The binder in this study covered a helix and a neighbouring strand, along with nearby loops, on a bacterial dinitrogenase iron-molybdenum cofactor biosynthesis domain-containing protein. The binder was a nanobody, numbered here sequentially along its chain, as is the target. All structures were modelled, and every gain, loss or tie was estimated by computation rather than measured.

Target: MKIAVAAVGKDPISEISPRSGRSKFYLIFDDRVNLLEVLSNPFSRGGGGAGFGVAKMLADKKVDIVIGNQKGEHFEEALQARGIEYYQMTGAAKDAVALILGTEKKKEA

Starting nanobody: QVQLVESGGGLVQAGGSLRLSCTASGRTFSILAAAWFRQAPGKEREFLATVWLESGRKYYMDSVKGRFTISRDKGKNTVYLQMDSLKPEDTAVYYCTALIDDPTYQIYWGQGTQVTVSS

Folding the sequences together gives this model.
Amino acid sequence: MKIAVAAVGKDPISEISPRSGRSKFYLIFDDRVNLLEVLSNPFSRGGGGAGFGVAKMLADKKVDIVIGNQKGEHFEEALQARGIEYYQMTGAAKDAVALILGTEKKKEA
Amino acid sequence: QVQLVESGGGLVQAGGSLRLSCTASGRTFSILAAAWFRQAPGKEREFLATVWLESGRKYYMDSVKGRFTISRDKGKNTVYLQMDSLKPEDTAVYYCTALIDDPTYQIYWGQGTQVTVSS
Repeated sequence: MKIAVAAVGKDPISEISPRSGRSKFYLIFDDRVNLLEVLSNPFSRGGGGAGFGVAKMLADKKVDIVIGNQKGEHFEEALQARGIEYYQMTGAAKDAVALILGTEKKKEA
Repeated sequence: QVQLVESGGGLVQAGGSLRLSCTASGRTFSILAAAWFRQAPGKEREFLATVWLESGRKYYMDSVKGRFTISRDKGKNTVYLQMDSLKPEDTAVYYCTALIDDPTYQIYWGQGTQVTVSS
């Protein structure tokens, strides 16, 4: 299971970005809270459709869950269309990943 | 406003047991998930276990799996951490956290309770 966090920085303790579809980084964690990959967001300064582009990028990375701080219906809808669950949280990225691990609805027992 | 209050910490000998409690108080709210973390001096905060209240599903880190048990009491808005077979390396400040279904979507933290395991 892979969990991506829209983050303002590259560090696992970076704050969750207030603009989930336009964050500078996505931190990809496994289900042991290990940081697997830091993605720079090529759509962070783009025009409309940034959330759609990000959703595709994260789906290509096989992300199962996205954590962000934005009430962005377009981004959330784009994720849901690709089978990616979205959770809204604030705080440090690593802490949010830890809290989400119990939700393993898509993860085999 | 939601406040988390931990209790049950203290001094215990290696091989012993402690039960930590975390009670959420404040206005009416829905707890979505609760977790326990710890932090030893000079170390980064370590995640231990989480439980999701809707599903009841639990998750444990390998360092505590089989020794620690997270549980909840829906009726009293309380989450527990049962700690068995304690080791000196379990010495830390233990924090309760919760994700609340409110407009802030913030992770709430208790003030922490000290657990000291002597050899």

In the starting model, the nanobody's framework residues Phe37 and Phe47 lay against the target's helix at Ala98, while its Arg45 and Asp62 formed salt bridges with target Asp95 and Arg32. CDR2 covered the end of that helix, and CDR3 reached the strand around target Met89. Each round edited the best design so far, called the parent. Both chains had a Leu99, so keep track of which is meant.

Round 1 made A33L and A34S in CDR1, where both alanines only grazed target Leu99. The variant scored far below the parent, and no reliable complex could be modelled. A leucine may have been too bulky so near the helix, but the two edits could not be separated.

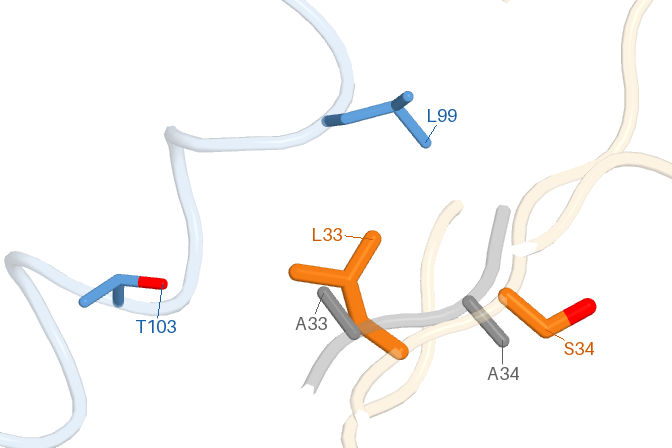
A33L and A34S near target Leu99 and Thr103, with old side chains in gray, new ones in orange and target residues in blue. In every panel, a dashed line is a polar contact in that particular model; the description keeps to bonds found in a majority of the models.

Round 2 tried T50R in CDR2, replacing a threonine that rested on target Leu101. The predicted effect was strongly negative, and the nanobody found no convincing placement. A long, charged arginine probably could not be accommodated against this largely nonpolar stretch of helix.

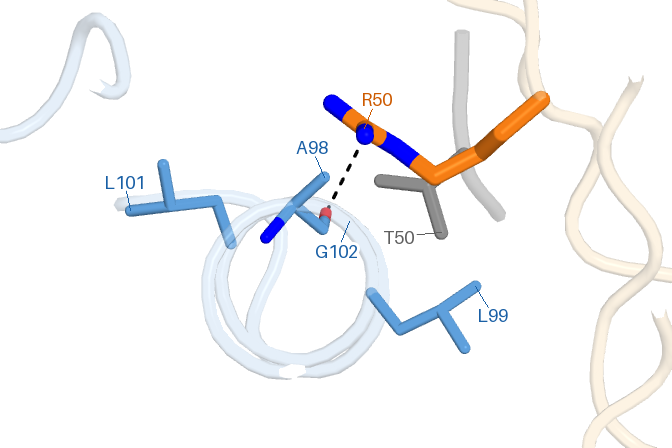
T50R beside target Ala98, Leu99, Leu101 and Gly102.

Round 3 combined Y59L with Y105F. Tyr59, in CDR2, hydrogen-bonded to the backbone of target Asp31 and leaned on Leu101; Tyr105, in CDR3, touched target Gln88 and made a backbone hydrogen bond with Thr90. This design was expected to be a much weaker binder, and its orientation was uncertain. Both edits removed a hydroxyl, but only that of Tyr59 had an evident partner, making its loss the likelier cause.

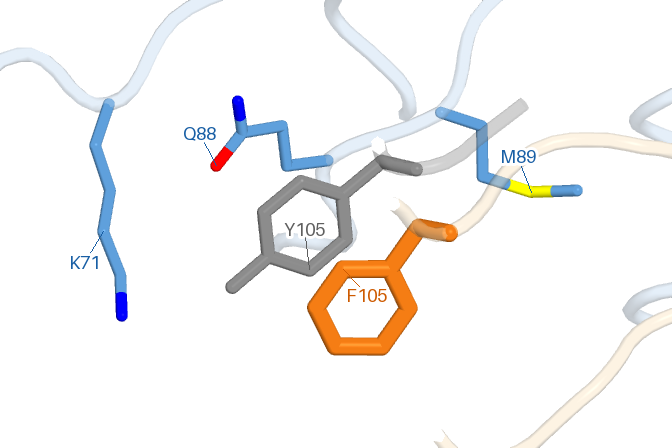
Y105F with target Lys71, Gln88 and Met89.

Round 4 introduced T104I and Y105L in CDR3. Thr104 had only brushed target Thr90, while Tyr105 lay on Gln88 and bonded to the Thr90 backbone. The pair was predicted to bind more tightly and became the parent. Ile104 now packed across target Gln88, Met89 and Thr90. Leu105 contacted target Tyr87 and Met89, and its backbone bonded to both Gln88 and Thr90. Together, the two aliphatic residues appeared to seat the loop along the strand, much as one strand pairs with another in a sheet.

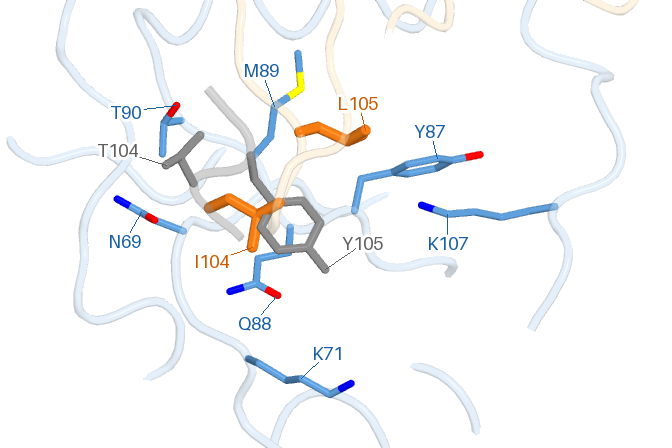
T104I and Y105L among target Asn69, Lys71, Tyr87, Gln88, Met89, Thr90 and Lys107.

Round 5 changed that leucine, which sat on target Tyr87 and Met89, with L105M. The predicted effect was positive, and the edit was kept. Met105 had the same packing partners and backbone bonds, while the nanobody's Ile107 lost touch with target Met89. These contacts did not explain the gain, though a flexible methionine may have fitted more comfortably.

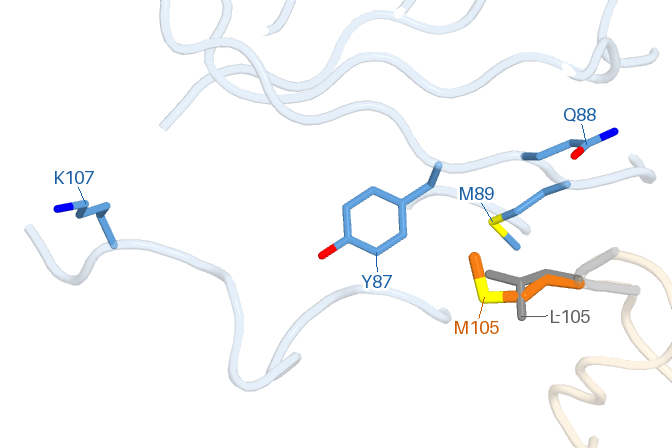
L105M against target Tyr87, Gln88, Met89 and Lys107.

In round 6, R57H altered a CDR2 arginine lying on target Gly102, and L99R altered a CDR3 leucine lying on the target's own Leu99. The design scored far below the parent and yielded no trustworthy model of the complex. Putting a charge into a leucine-to-leucine contact was plausibly costly, although the shorter histidine could also have contributed.

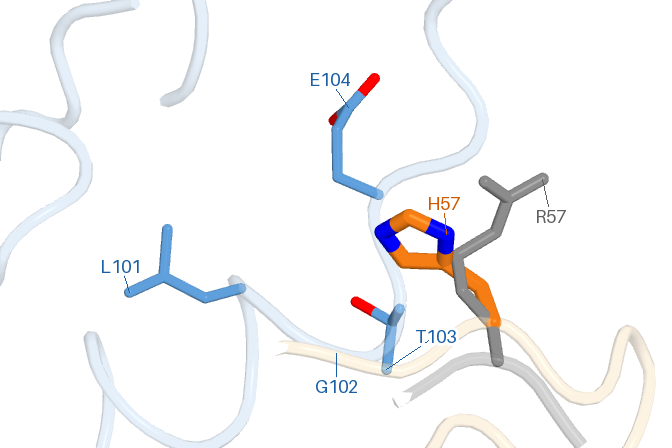
R57H near target Leu101, Gly102, Thr103 and Glu104.

Round 7 paired T97E with L99V in CDR3. Thr97 made only glancing contact with target Leu99, on which the nanobody's Leu99 packed. Predicted binding was much weaker, with no dependable docking arrangement. Valine may have been too short, or the new glutamate may have been repelled by target Asp95.

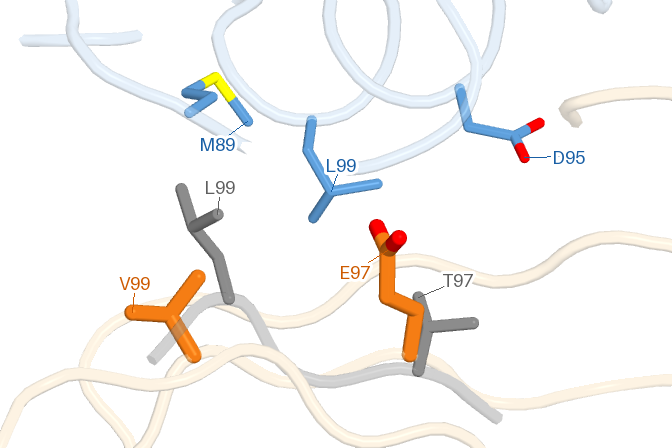
T97E and L99V, overlaid on the parent's pose, with target Met89, Asp95 and Leu99.

Round 8 brought T50I and M105W. Thr50 now only skimmed target Ala98, Leu99 and Leu101, and Met105 rested on Tyr87 and Met89. The result was expected to be a weaker binder. Ile50 packed on target Leu99, and Trp105 added Ile100 to its predecessor's contacts. However, the nanobody's Ala35 lost its contact with target Leu99, and its Trp52 lost a hydrogen bond to that residue's backbone. The extra bulk may have nudged the helix out of place.

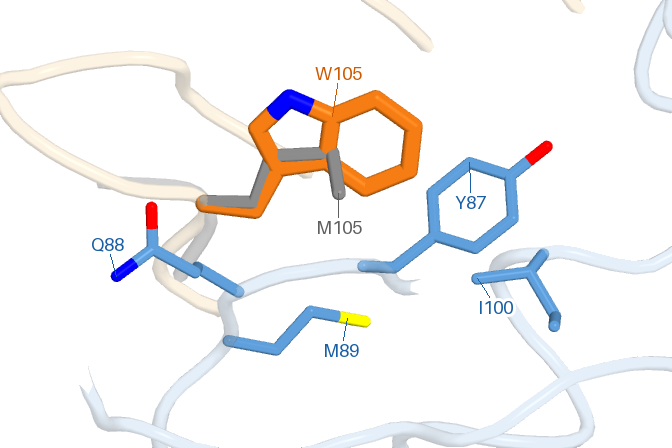
M105W with target Tyr87, Gln88, Met89 and Ile100.

Round 9 made W52N and M105L. Trp52, in CDR2, bonded to the backbone of target Leu99 and Leu101 and covered Ile100, Gly102 and Thr103; Met105 still lay on Tyr87 and Met89. The variant scored above the parent and replaced it. Asn52 hydrogen-bonded to the backbone of target Gly102, and Leu105 kept the strand contacts. The nanobody's Ala33 and Thr50 now met target Gly102, and its Phe47 reached Val33. This design differed from that of round 4 only by W52N, so the asparagine was the likely source of the gain, perhaps by letting the helix end settle closer.

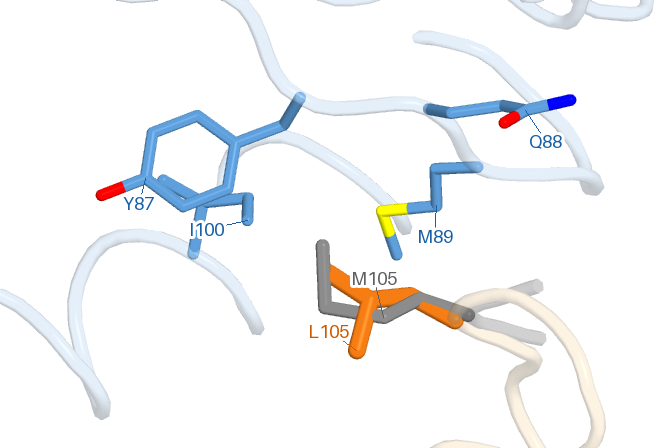
M105L beside target Tyr87, Gln88, Met89 and Ile100.

Round 10 tested I107K, at a CDR3 isoleucine that spanned target Met89, Asp95 and Leu99. The predicted effect was large and negative, and the binding mode became uncertain. Lysine might have seemed a natural partner for the aspartate, but it would also have put a charge between two hydrophobic side chains, which was probably the greater cost.

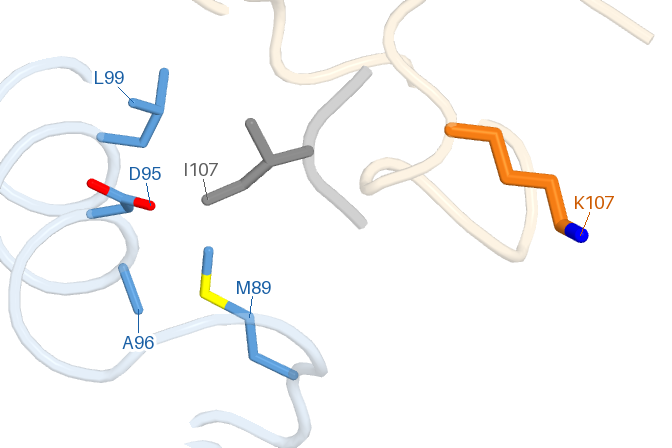
I107K, overlaid on the parent's pose, with target Met89, Asp95, Ala96 and Leu99.

The edits in round 11 were A33V and Q106V. Ala33 touched target Gly102, and Gln106, in CDR3, hardly reached Thr90. The design scored level with the parent, which was retained. Val33 added contacts with target Leu99 and Thr103, while Val106 stayed peripheral. The nanobody's Leu99 and Ile104 lost target Met89 and Thr90, respectively, so gains and losses may have cancelled.

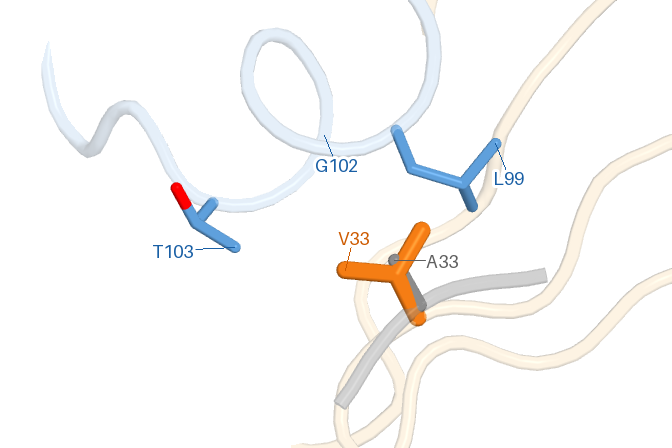
A33V with target Leu99, Gly102 and Thr103.

Round 12 again replaced the alanine on target Gly102 through A33V, now with L53W at a CDR2 position that had no consistent target contact. The predicted effect was neutral, and the parent stood. Val33 made the same contacts as in round 11, and Trp53 remained off the interface. The nanobody's Asn52 and Ser55 picked up target Glu104, but packing on Ala98, Gly102 and Met89 thinned, apparently an even trade.

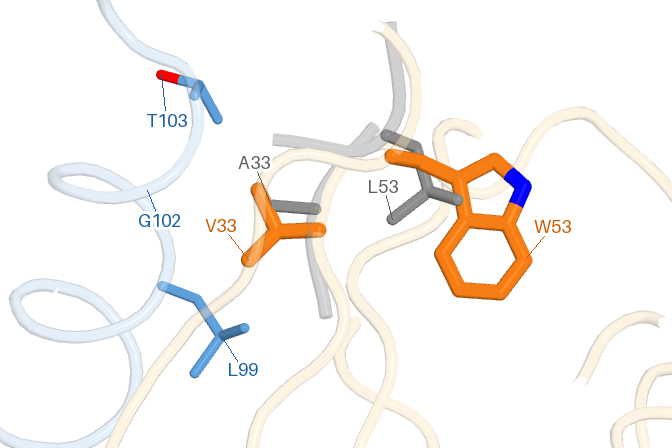
A33V and L53W, shown with target Leu99, Gly102 and Thr103.

Round 13 applied T50S and L99Y. Thr50 rested on target Gly102, and the nanobody's Leu99 on target Met89 and Leu99. The variant was predicted to bind far more weakly and could not be placed with confidence. Tyrosine may have overfilled the space between helix and strand, while serine gave up a methyl group near the helix end.

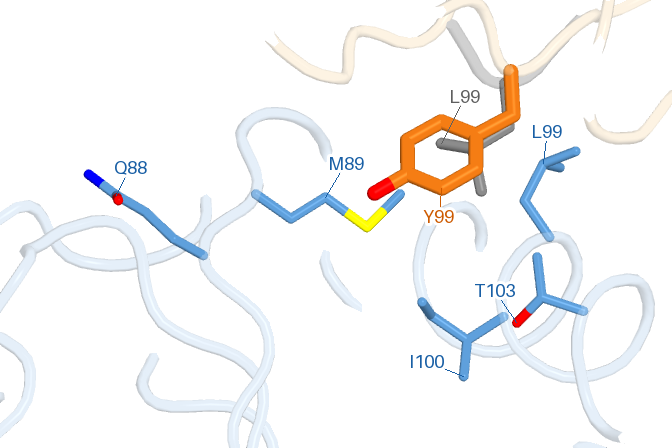
L99Y, overlaid on the parent's pose, with target Gln88, Met89, Leu99, Ile100 and Thr103.

Round 14 made A34M and Q106T, at residues that scarcely met target Leu99 and Thr90, respectively. Predicted binding was essentially unchanged, and neither edit was kept. Met34 made no lasting target contact and Thr106 remained marginal, although the nanobody's Leu99 slipped off target Met89. Both side chains probably pointed away from the interface.

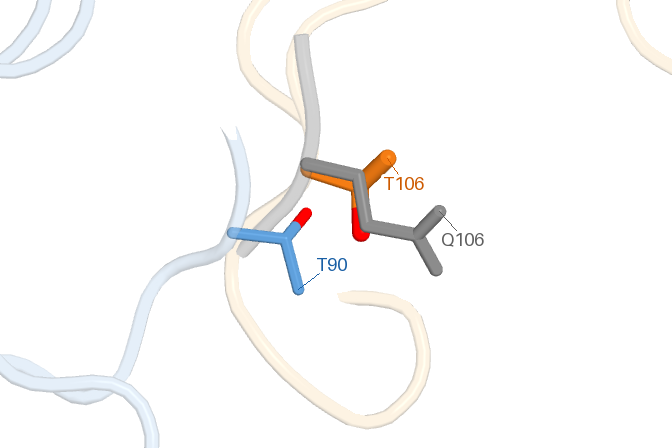
Q106T next to target Thr90.

Round 15 combined L99I and I104N. The leucine bridged target Met89 and Leu99, and the isoleucine lay along Gln88, Met89 and Thr90. This variant scored far below the parent. Ile99 kept target Met89 but exchanged Leu99 for Thr103, and Asn104 only grazed the strand. The nanobody's Leu105 lost both backbone hydrogen bonds, suggesting that the strand pairing depended on the hydrophobic packing around it.

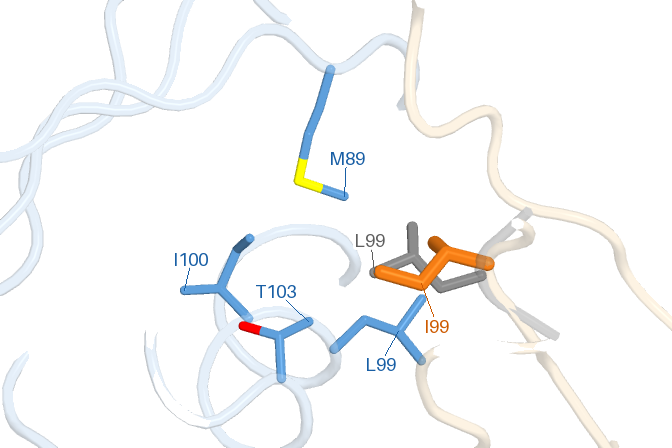
L99I among target Met89, Leu99, Ile100 and Thr103.

In round 16, N52I replaced the asparagine bonded to target Gly102, and I104E replaced the isoleucine on target Gln88, Met89 and Thr90. A much weaker binder was expected, and no credible complex emerged. Either mismatch could have been responsible: a nonpolar side chain now faced a backbone hydrogen-bonding group, and a charged one took over a packing role.

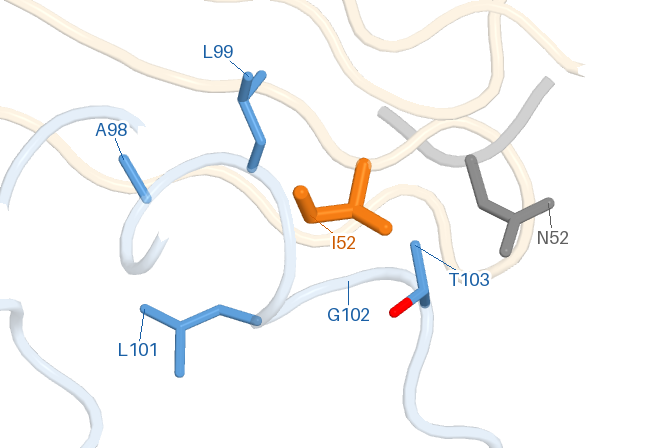
N52I near target Ala98, Leu99, Leu101, Gly102 and Thr103.

Round 17 tried Y59A with L105F. Tyr59 hydrogen-bonded to target Arg32 and the Asp31 backbone and packed on Leu101; Leu105 lay on Tyr87 and Met89. The predicted effect was sharply negative. Ala59 no longer held any regular target contact, whereas Phe105 preserved the strand contacts and added target Ile100. That pointed toward the missing tyrosine, though a cost from the larger ring at 105 could not be excluded.

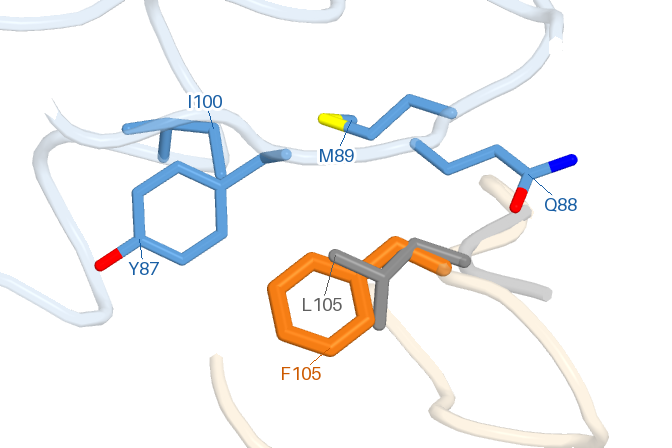
L105F against target Tyr87, Gln88, Met89 and Ile100.

Round 18 made L32V, at a CDR1 leucine on target Thr103, and L99P, at the leucine on target Met89 and Leu99. The design was predicted to bind much more weakly. Val32 still touched target Thr103, while Pro99 kept Leu99 but traded Met89 for Thr103. The nanobody's Ala35 and Phe37 both lost target Leu99, and Phe37 also lost Ala98. Proline may have distorted the base of CDR3 and shifted the helix away from the framework.

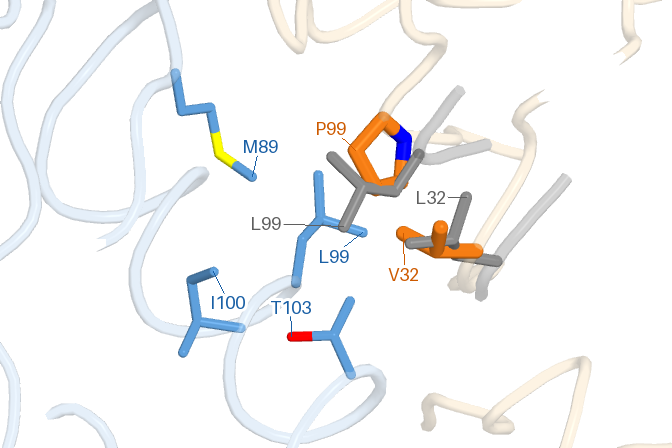
L32V and L99P with target Met89, Leu99, Ile100 and Thr103.

Round 19 joined Y59H to L99F, replacing the tyrosine that engaged target Asp31, Arg32 and Leu101 and the leucine on target Met89 and Leu99. It scored far below the parent, with no well-defined placement. Histidine may have been too short to reproduce the tyrosine's hydrogen bonds, and phenylalanine too broad for the leucine's site.

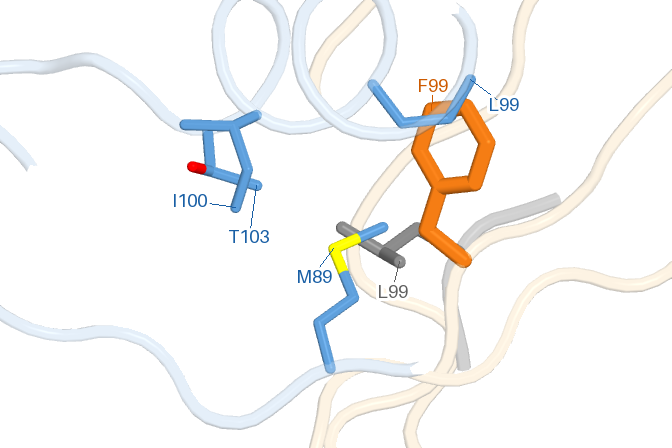
L99F, overlaid on the parent's pose, with target Met89, Leu99, Ile100 and Thr103.

The best design overall came from round 9 and carried W52N, T104I and Y105L. It scored far above the starting nanobody, and its interface was modelled with confidence.

Final nanobody: QVQLVESGGGLVQAGGSLRLSCTASGRTFSILAAAWFRQAPGKEREFLATVNLESGRKYYMDSVKGRFTISRDKGKNTVYLQMDSLKPEDTAVYYCTALIDDPILQIYWGQGTQVTVSS

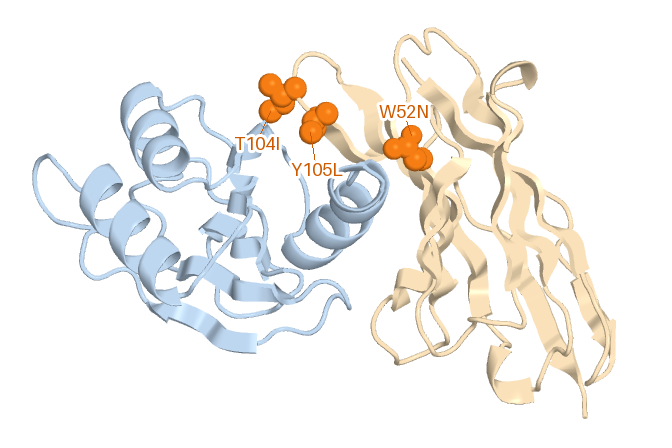
The final complex, with the target in pale blue, the nanobody in pale orange and side chains that differ from the start as orange spheres.

For this target, the predictions favored aliphatic side chains around its Met89 and Leu99. On the nanobody, that meant leucine at 99, isoleucine at 104 and 107, and leucine or methionine at 105, whose backbone paired with target Gln88 and Thr90. Every variant that replaced the nanobody's Leu99 or Tyr59 scored far lower, although each carried a second edit.

Toward the helix end, the models favored a small polar asparagine at nanobody position 52 to bond with target Gly102, threonine at 50, alanine or valine at 33, and tyrosine at 59 to reach target Asp31 and Arg32. Framework residues Phe37, Phe47 and Trp109 supplied further packing, and Arg45 and Asp62 supplied salt bridges, though none was varied. Nanobody positions 53 and 106 appeared tolerant. The predictions argued against charge at nanobody positions 50 and 107, probably also at 99 and 104, and against adding bulk simply to gain contacts.